Nanobody design against the bacterial cell division protein ZapA

ZapA target sequence: MNESVNNPVAIEIQIYGQTFKLRAPAHEHDRIRKAAKIVDDTMREVKSAQTTIDSCRLAIQSAFLIALDLLTLKDDIHAEAGLTEEVKRRVDNLTKKIEEFLSSQ

Starting nanobody, numbered sequentially along the chain like the target: EVQLVESGGGLVQAGGSLRLSCAASGSIRGIRFMGWYRQAPGKQRVVVASILGFGSTGYSNSVKGRFTISRDNAKNTVYLQMNSLKPEDTAVYYCWLKLLNRPDYWGQGTQVTVSS

Modelled complex:
Amino acid sequence: MNESVNNPVAIEIQIYGQTFKLRAPAHEHDRIRKAAKIVDDTMREVKSAQTTIDSCRLAIQSAFLIALDLLTLKDDIHAEAGLTEEVKRRVDNLTKKIEEFLSSQ
Amino acid sequence: EVQLVESGGGLVQAGGSLRLSCAASGSIRGIRFMGWYRQAPGKQRVVVASILGFGSTGYSNSVKGRFTISRDNAKNTVYLQMNSLKPEDTAVYYCWLKLLNRPDYWGQGTQVTVSS
Repeated sequence: MNESVNNPVAIEIQIYGQTFKLRAPAHEHDRIRKAAKIVDDTMREVKSAQTTIDSCRLAIQSAFLIALDLLTLKDDIHAEAGLTEEVKRRVDNLTKKIEEFLSSQ
Repeated sequence: EVQLVESGGGLVQAGGSLRLSCAASGSIRGIRFMGWYRQAPGKQRVVVASILGFGSTGYSNSVKGRFTISRDNAKNTVYLQMNSLKPEDTAVYYCWLKLLNRPDYWGQGTQVTVSS
């Protein structure tokens, strides 16, 4: 693996009409653009719902909504892990019951 | 899925009051916005009042001081109290719900008619 994988390369993004010039490895650029889109979409949604909101409050409320999204997704991941563990426990219990039945014959 | 059931529209004289209700049912998780839009004849649907998932409220300039949005989290219900109604408030009022990573949900609309 050569230095070109980790070499910072210029990338330009726009968020709510503001231009940002960054440097990051090329393989990170798609993720950076996706993050910028999430913020831009959220800001446009808040502005559409609250047309008289000022720019400072717009940015703050948008950041808060994104933080709530993060917490919601974190909760979903924990719930899926709990369901997976419960399924494993139920399969193990069933296996033991089958083994007990077979050995009693 | 999510379903929105609106109620409370009707005919009222100018200066009167109405209270709209919208009950949301189904898989409700990650509420980003709840609110009310309206569409007057021949005009675009526009926001009237909104409440963010964390409780912050917003109003259009035309209804500030006259309309109040509120929410009952236990019932997943949003209300619009409309006071000092004017003929200009005549429109179809739509309930609106935005959930995390889901398309927008809209009610069927309820007609509000304010006579002079």

All structures and effects on binding described here came from computation, not from experiment.

Step 1 was Phe33→Met + Leu100→Phe. In CDR1, Phe33 had packed against target Glu45, Val46, Ala49 and Leu65, while Leu100 in CDR3 lay on target Asp69, Thr72 and Leu73. Predicted binding was stronger, and this became the parent sequence. Met33 kept only Glu45 and Val46, Phe100 retained all three partners, and binder Ser50 gained a hydrogen bond to target Gln50. The broader ring at 100 may have covered the helix better, though neither edit was tested alone.

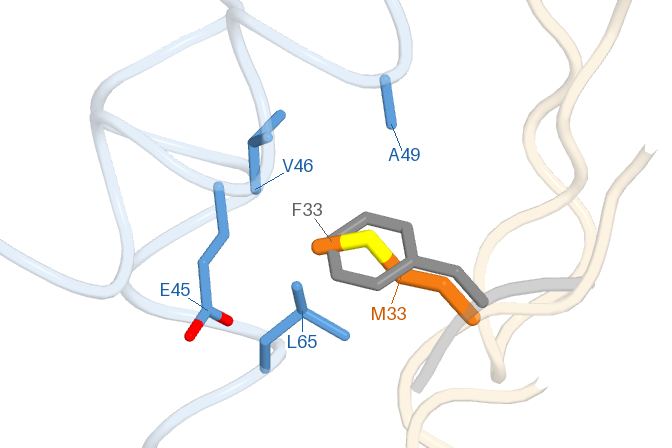
Phe33→Met beside target Glu45, Val46, Ala49 and Leu65, with the old side chain gray, the new one orange and target residues blue. Here and below, any dashes link polar atoms that lie close in one sampled model; some don't hold up in repeat predictions, and the text doesn't count them.

Step 2 tried Arg29→Pro + Gly58→Val. Arg29 in CDR1 had formed a salt bridge with target Asp76, and Gly58 in CDR2 grazed target Gln50. The pair was computed to be highly unfavorable, with no reliable placement on ZapA. Proline cannot form the salt bridge, and both substitutions restrict the backbone, so either could have been responsible.

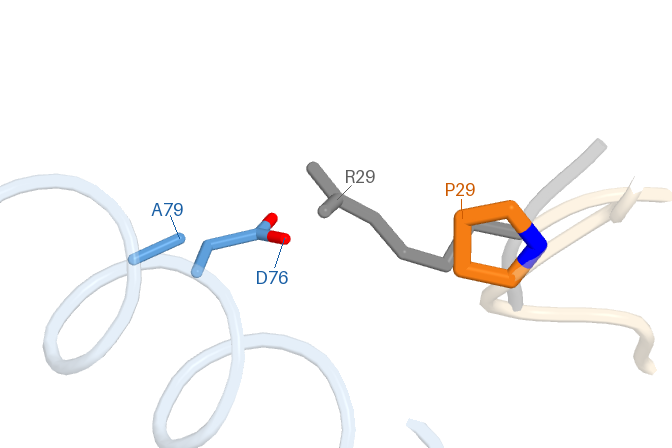
Arg29→Pro near target Asp76 and Ala79.

Step 3, Arg29→His + Ser56→Met, replaced the same arginine and a CDR2 serine that hydrogen-bonded to target Gln50 and Gln61. Predicted binding was about the same, and the parent sequence stayed. His29 hydrogen-bonded to Asp76 and rested on target Thr72, while Met56 kept the backbone bond to Gln50 and packed against Gln61. Binder Leu52 gained target Val46, but Arg32 and Phe54 lost contacts, so the changes may have cancelled.

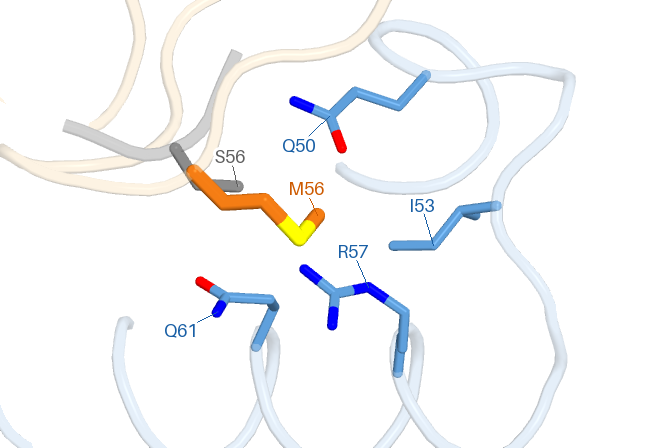
Ser56→Met among target Gln50, Ile53, Arg57 and Gln61.

Step 4 introduced Ile51→Leu + Thr57→Pro in CDR2, where Ile51 had no consistent contact and Thr57 only brushed target Gln50. Expected affinity hardly moved, and the pair was not kept. Both new residues skimmed Gln50, and binder Phe54 lost target Gln61. These peripheral sites apparently tolerated the substitutions.

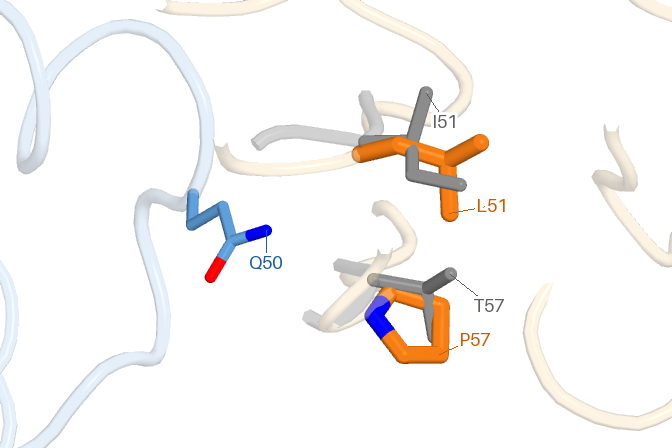
Ile51→Leu + Thr57→Pro beside target Gln50.

Step 5 combined Arg29→Phe + Tyr59→Leu. Arg29 had paired with target Asp76, and Tyr59 in CDR2 lightly touched target Thr52. The variant was predicted to bind far more weakly, and its position on the target was uncertain. Unlike histidine, phenylalanine offers aspartate no hydrogen bond, although losing the tyrosine may also have mattered.

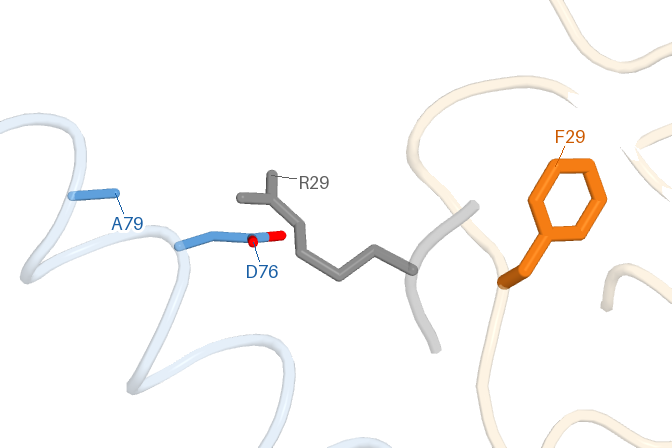
Arg29→Phe near target Asp76 and Ala79, overlaid on the parent's pose.

In step 6, Ser56→Arg + Gly58→Pro altered the serine bonded to target Gln50 and Gln61 and the glycine skirting Gln50. This was predicted to destabilize the complex severely, leaving no trustworthy binding geometry. Proline may have distorted CDR2, or the arginine may have been repelled by nearby target Arg57.

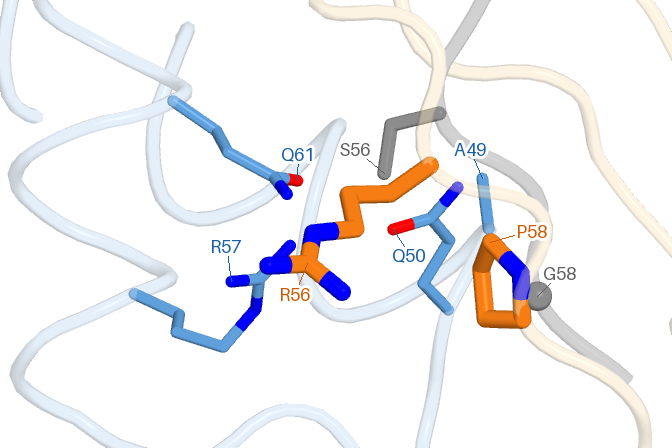
Ser56→Arg + Gly58→Pro near target Ala49, Gln50, Arg57 and Gln61, overlaid on the parent's pose.

Step 7 was Thr57→Pro + Asn101→Gly. Thr57 had grazed target Gln50, and Asn101 in CDR3 had no lasting contact. The computed effect was neutral, so the parent sequence stood. Pro57 still grazed Gln50 and Gly101 found no partner, consistent with both lying outside the core interface.

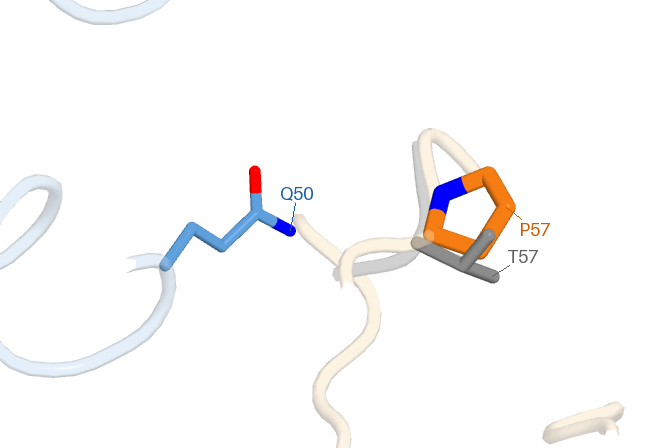
Thr57→Pro next to target Gln50.

Step 8 made the edits Gly30→Tyr + Ser50→Trp + Phe54→Ile. Gly30 in CDR1 had brushed target Thr72. In CDR2, Ser50 sat against target Ala49 and hydrogen-bonded to its backbone and to Gln50, while Phe54 covered target Gln61, Phe64, Leu65 and Leu68. The set was expected to reduce affinity sharply, and no credible complex emerged. Tryptophan probably could not fit the serine's close quarters, but the other edits could have contributed.

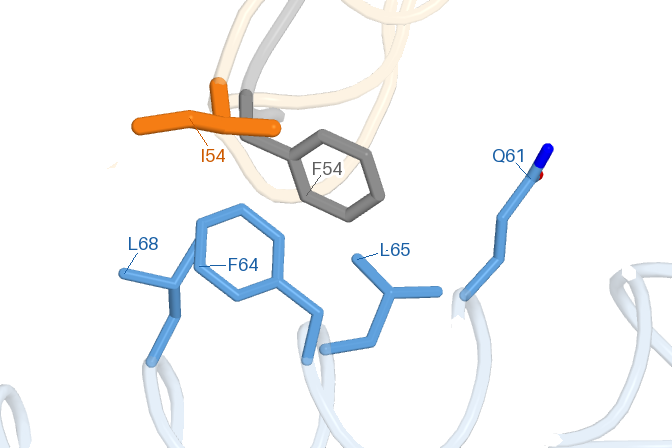
Phe54→Ile against target Gln61, Phe64, Leu65 and Leu68.

Step 9 brought together Met33→Phe + Ile51→Leu + Ser56→Met. Met33 had touched target Glu45 and Val46, Ile51 had no regular partner, and Ser56 bonded to target Gln50 and Gln61. The result was predicted to bind more tightly and became the parent sequence. Phe33 recovered target Ala49 and Leu65, Leu51 skimmed Gln50, and Met56 kept the backbone bond while packing on Gln61 and target Phe64. Binder Leu52 gained target Val46 and Phe64, and binder Arg32 gained Leu65, though a few polar and packing contacts disappeared. Fuller hydrophobic coverage was the likely benefit, with no single edit isolated.

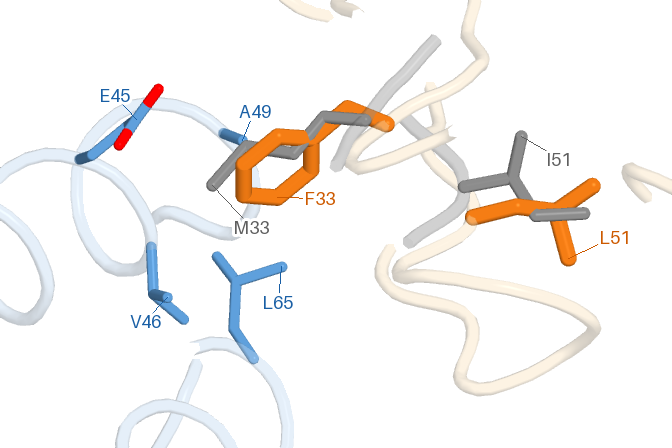
Met33→Phe + Ile51→Leu with target Glu45, Val46, Ala49 and Leu65.

Step 10 tested Phe33→Trp + Leu51→Phe + Phe100→Arg. Phe33 had covered the target patch around Val46, Leu51 barely reached target Gln50, and Phe100 lay on target Asp69, Thr72 and Leu73. Predicted binding was much weaker. Trp33 hydrogen-bonded to target Glu45 and still packed broadly, while Phe51 made no steady contact. Arg100 kept Thr72 and formed a salt bridge with target Asp76, but binder Arg29 lost its own. The new charge may simply have displaced an existing pair while leaving Leu73 uncovered.

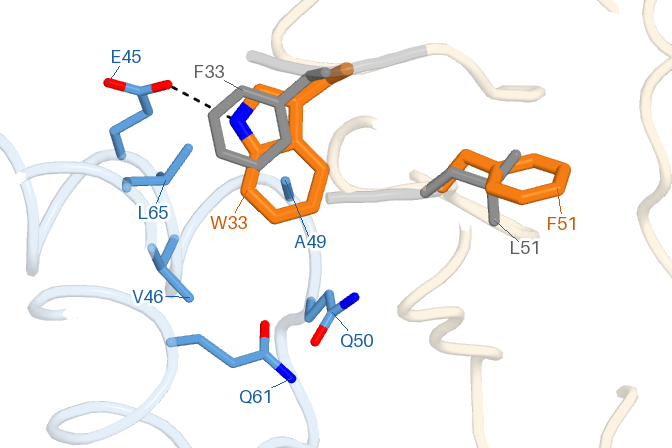
Phe33→Trp + Leu51→Phe with target Glu45, Val46, Ala49, Gln50, Gln61 and Leu65.

Step 11 paired Thr57→Pro + Arg102→Glu. Thr57 had been at the edge of target Gln50, and Arg102 in CDR3 had no stable contact. These edits were predicted to stabilize the complex and entered the parent sequence. The contacts did not explain this, since Pro57 only brushed Gln50 and Glu102 had no steady partner. Pro57 had appeared in two neutral variants, which hinted at Glu102, but the background had changed since then.

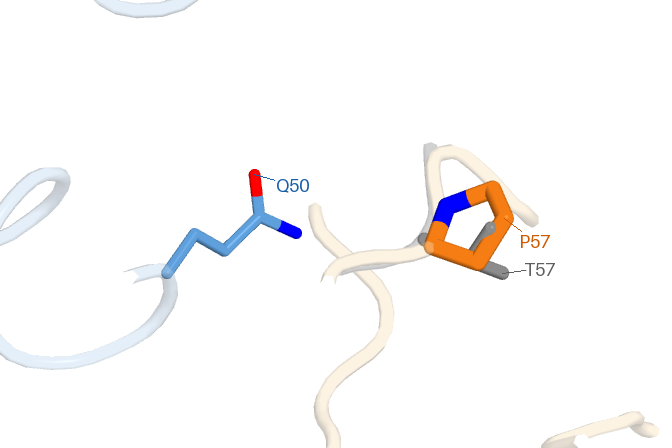
Thr57→Pro alongside target Gln50.

Step 12 was Ser50→Glu + Met56→Asn. Ser50 had hydrogen-bonded to target Ala49 and Gln50, and Met56 packed on target Gln61 and Phe64. Computed binding became far weaker, with no dependable pose. Glutamate probably put a charge into a confined site, and asparagine would offer Phe64 less nonpolar surface.

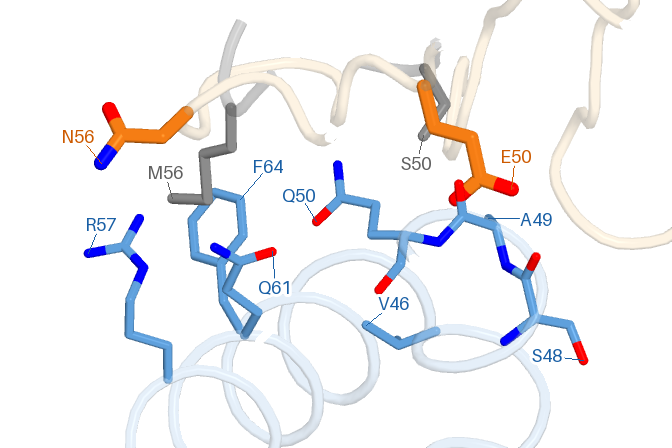
Ser50→Glu + Met56→Asn near target Ala49, Gln50, Gln61 and Phe64, overlaid on the parent's pose.

Step 13, Ser50→Ile + Tyr59→Leu, changed the same serine and the tyrosine, which by then had a backbone hydrogen bond to target Thr52. It was computed to be strongly unfavorable. Ile50 packed on target Ala49 without any hydrogen bonds, and Leu59 merely grazed Ala49. Binder Lys64 bonded to Thr52 instead, while binder Phe33 lost Ala49 and Leu52 traded target Phe64 for Leu65. Packing apparently could not replace the polar anchors.

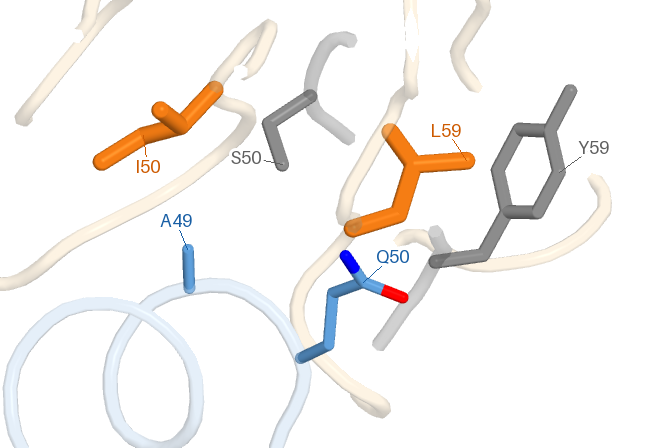
Ser50→Ile + Tyr59→Leu beside target Ala49 and Gln50.

Step 14 applied Ile31→Glu + Leu51→Gly + Phe100→Val. Ile31 in CDR1 and Leu51 had lightly touched target Leu68 and Gln50, respectively, and Phe100 spanned target Asp69, Thr72 and Leu73. A large drop in affinity was predicted. Glu31 and Gly51 had no steady contacts, and Val100 scarcely reached Asp69, although binder Leu52 and Phe54 gained some packing. Valine was probably too short, and glycine may have loosened CDR2.

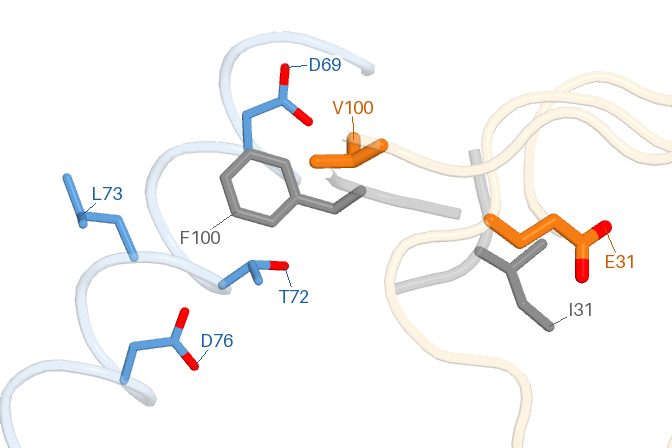
Ile31→Glu + Phe100→Val with target Asp69, Thr72, Leu73 and Asp76.

In step 15, Ser50→Gly + Phe100→Trp replaced the serine bonded to target Ala49 and Gln50 and the ring lying over target Leu73. The variant was predicted to bind much more weakly and could not be placed with confidence. Glycine lacks the hydroxyl, and tryptophan may have been too bulky, but their effects could not be separated.

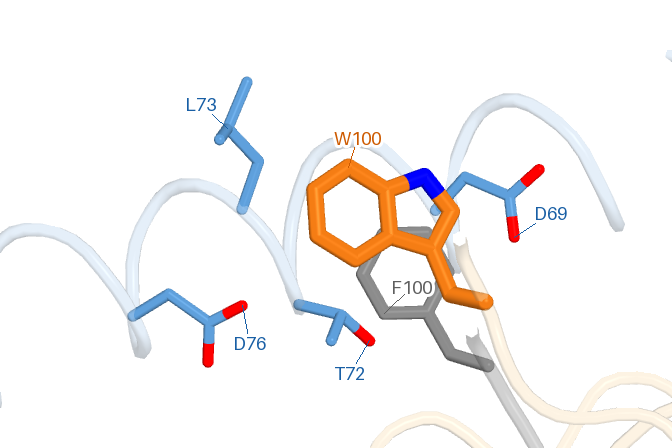
Phe100→Trp against target Asp69, Thr72, Leu73 and Asp76.

Step 16 introduced Phe33→His + Tyr59→Ser. Phe33 had contacted target Glu45, Val46, Ala49 and Leu65, and Tyr59 bonded to target Thr52. The pair was expected to reduce affinity greatly. His33 hydrogen-bonded to Glu45 and kept Val46 but lost Ala49 and Leu65. Ser59 lost Thr52 and only brushed target Gln50, Arg57 and Gln61. A polar ring probably suited the largely nonpolar patch poorly, though Ser59 may have shared the cost.

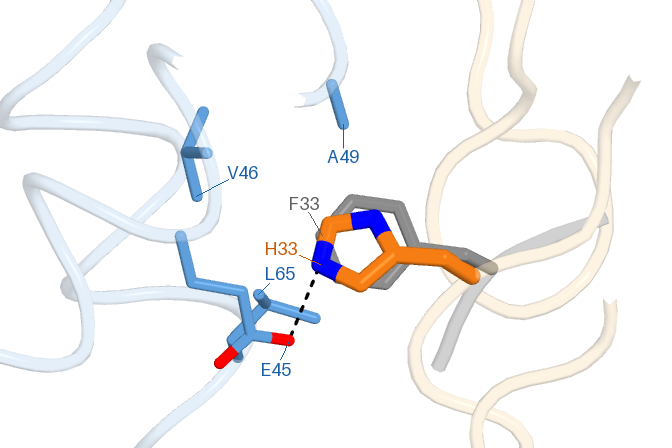
Phe33→His beside target Glu45, Val46, Ala49 and Leu65.

Step 17 was Ser50→Arg + Gly58→Lys, at the serine bonded to target Ala49 and Gln50 and the glycine bordering Gln50. It was predicted to destabilize the complex markedly, and no convincing pose was found. Two long, positive side chains probably crowded this region near target Arg57.

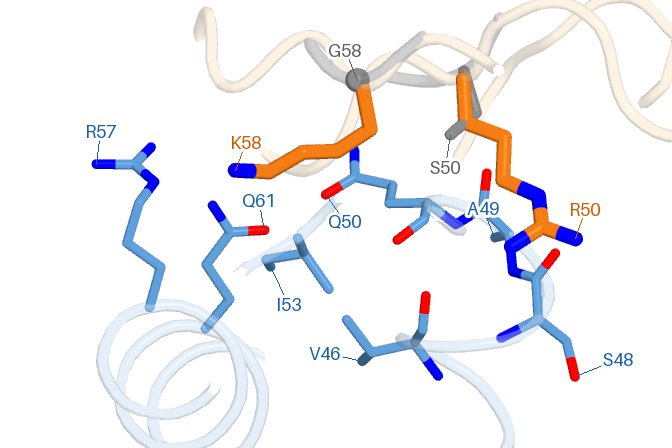
Ser50→Arg + Gly58→Lys near target Ala49, Gln50, Arg57 and Gln61, overlaid on the parent's pose.

The best design was the parent sequence from step 11, carrying Ile51→Leu + Ser56→Met + Thr57→Pro + Leu100→Phe + Arg102→Glu. Its predicted binding was much stronger than the starting nanobody's, with moderate confidence in the modelled interface.

Final sequence: EVQLVESGGGLVQAGGSLRLSCAASGSIRGIRFMGWYRQAPGKQRVVVASLLGFGMPGYSNSVKGRFTISRDNAKNTVYLQMNSLKPEDTAVYYCWLKLFNEPDYWGQGTQVTVSS

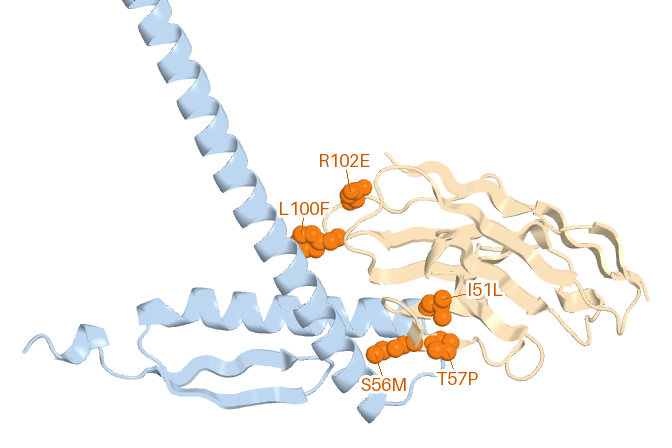
The final complex, with ZapA pale blue, the nanobody pale orange and side chains that differ from the start as orange spheres.

Overall, the predictions favored nonpolar coverage of ZapA's helices: binder Phe33 over target Val46, Ala49 and Leu65, binder Leu52 and Met56 against target Gln61 and Phe64, and binder Phe100 over target Thr72 and Leu73. Polar anchors flanked this surface, with binder Arg32 pairing with target Glu45 and Asp69, and binder Arg29 with target Asp76, where histidine also appeared tolerable. Binder Ser50 supplied a small hydrogen-bonding side chain at target Ala49 and Gln50, and binder Tyr59 held target Thr52.

The predictions argued against replacing binder Ser50, Gly58 or Tyr59, against tryptophan or histidine at 33, and against valine, arginine or tryptophan at 100. Because edits always came in groups, the firmest of these warnings concerned Ser50, where every variant had much weaker predicted binding whatever accompanied it.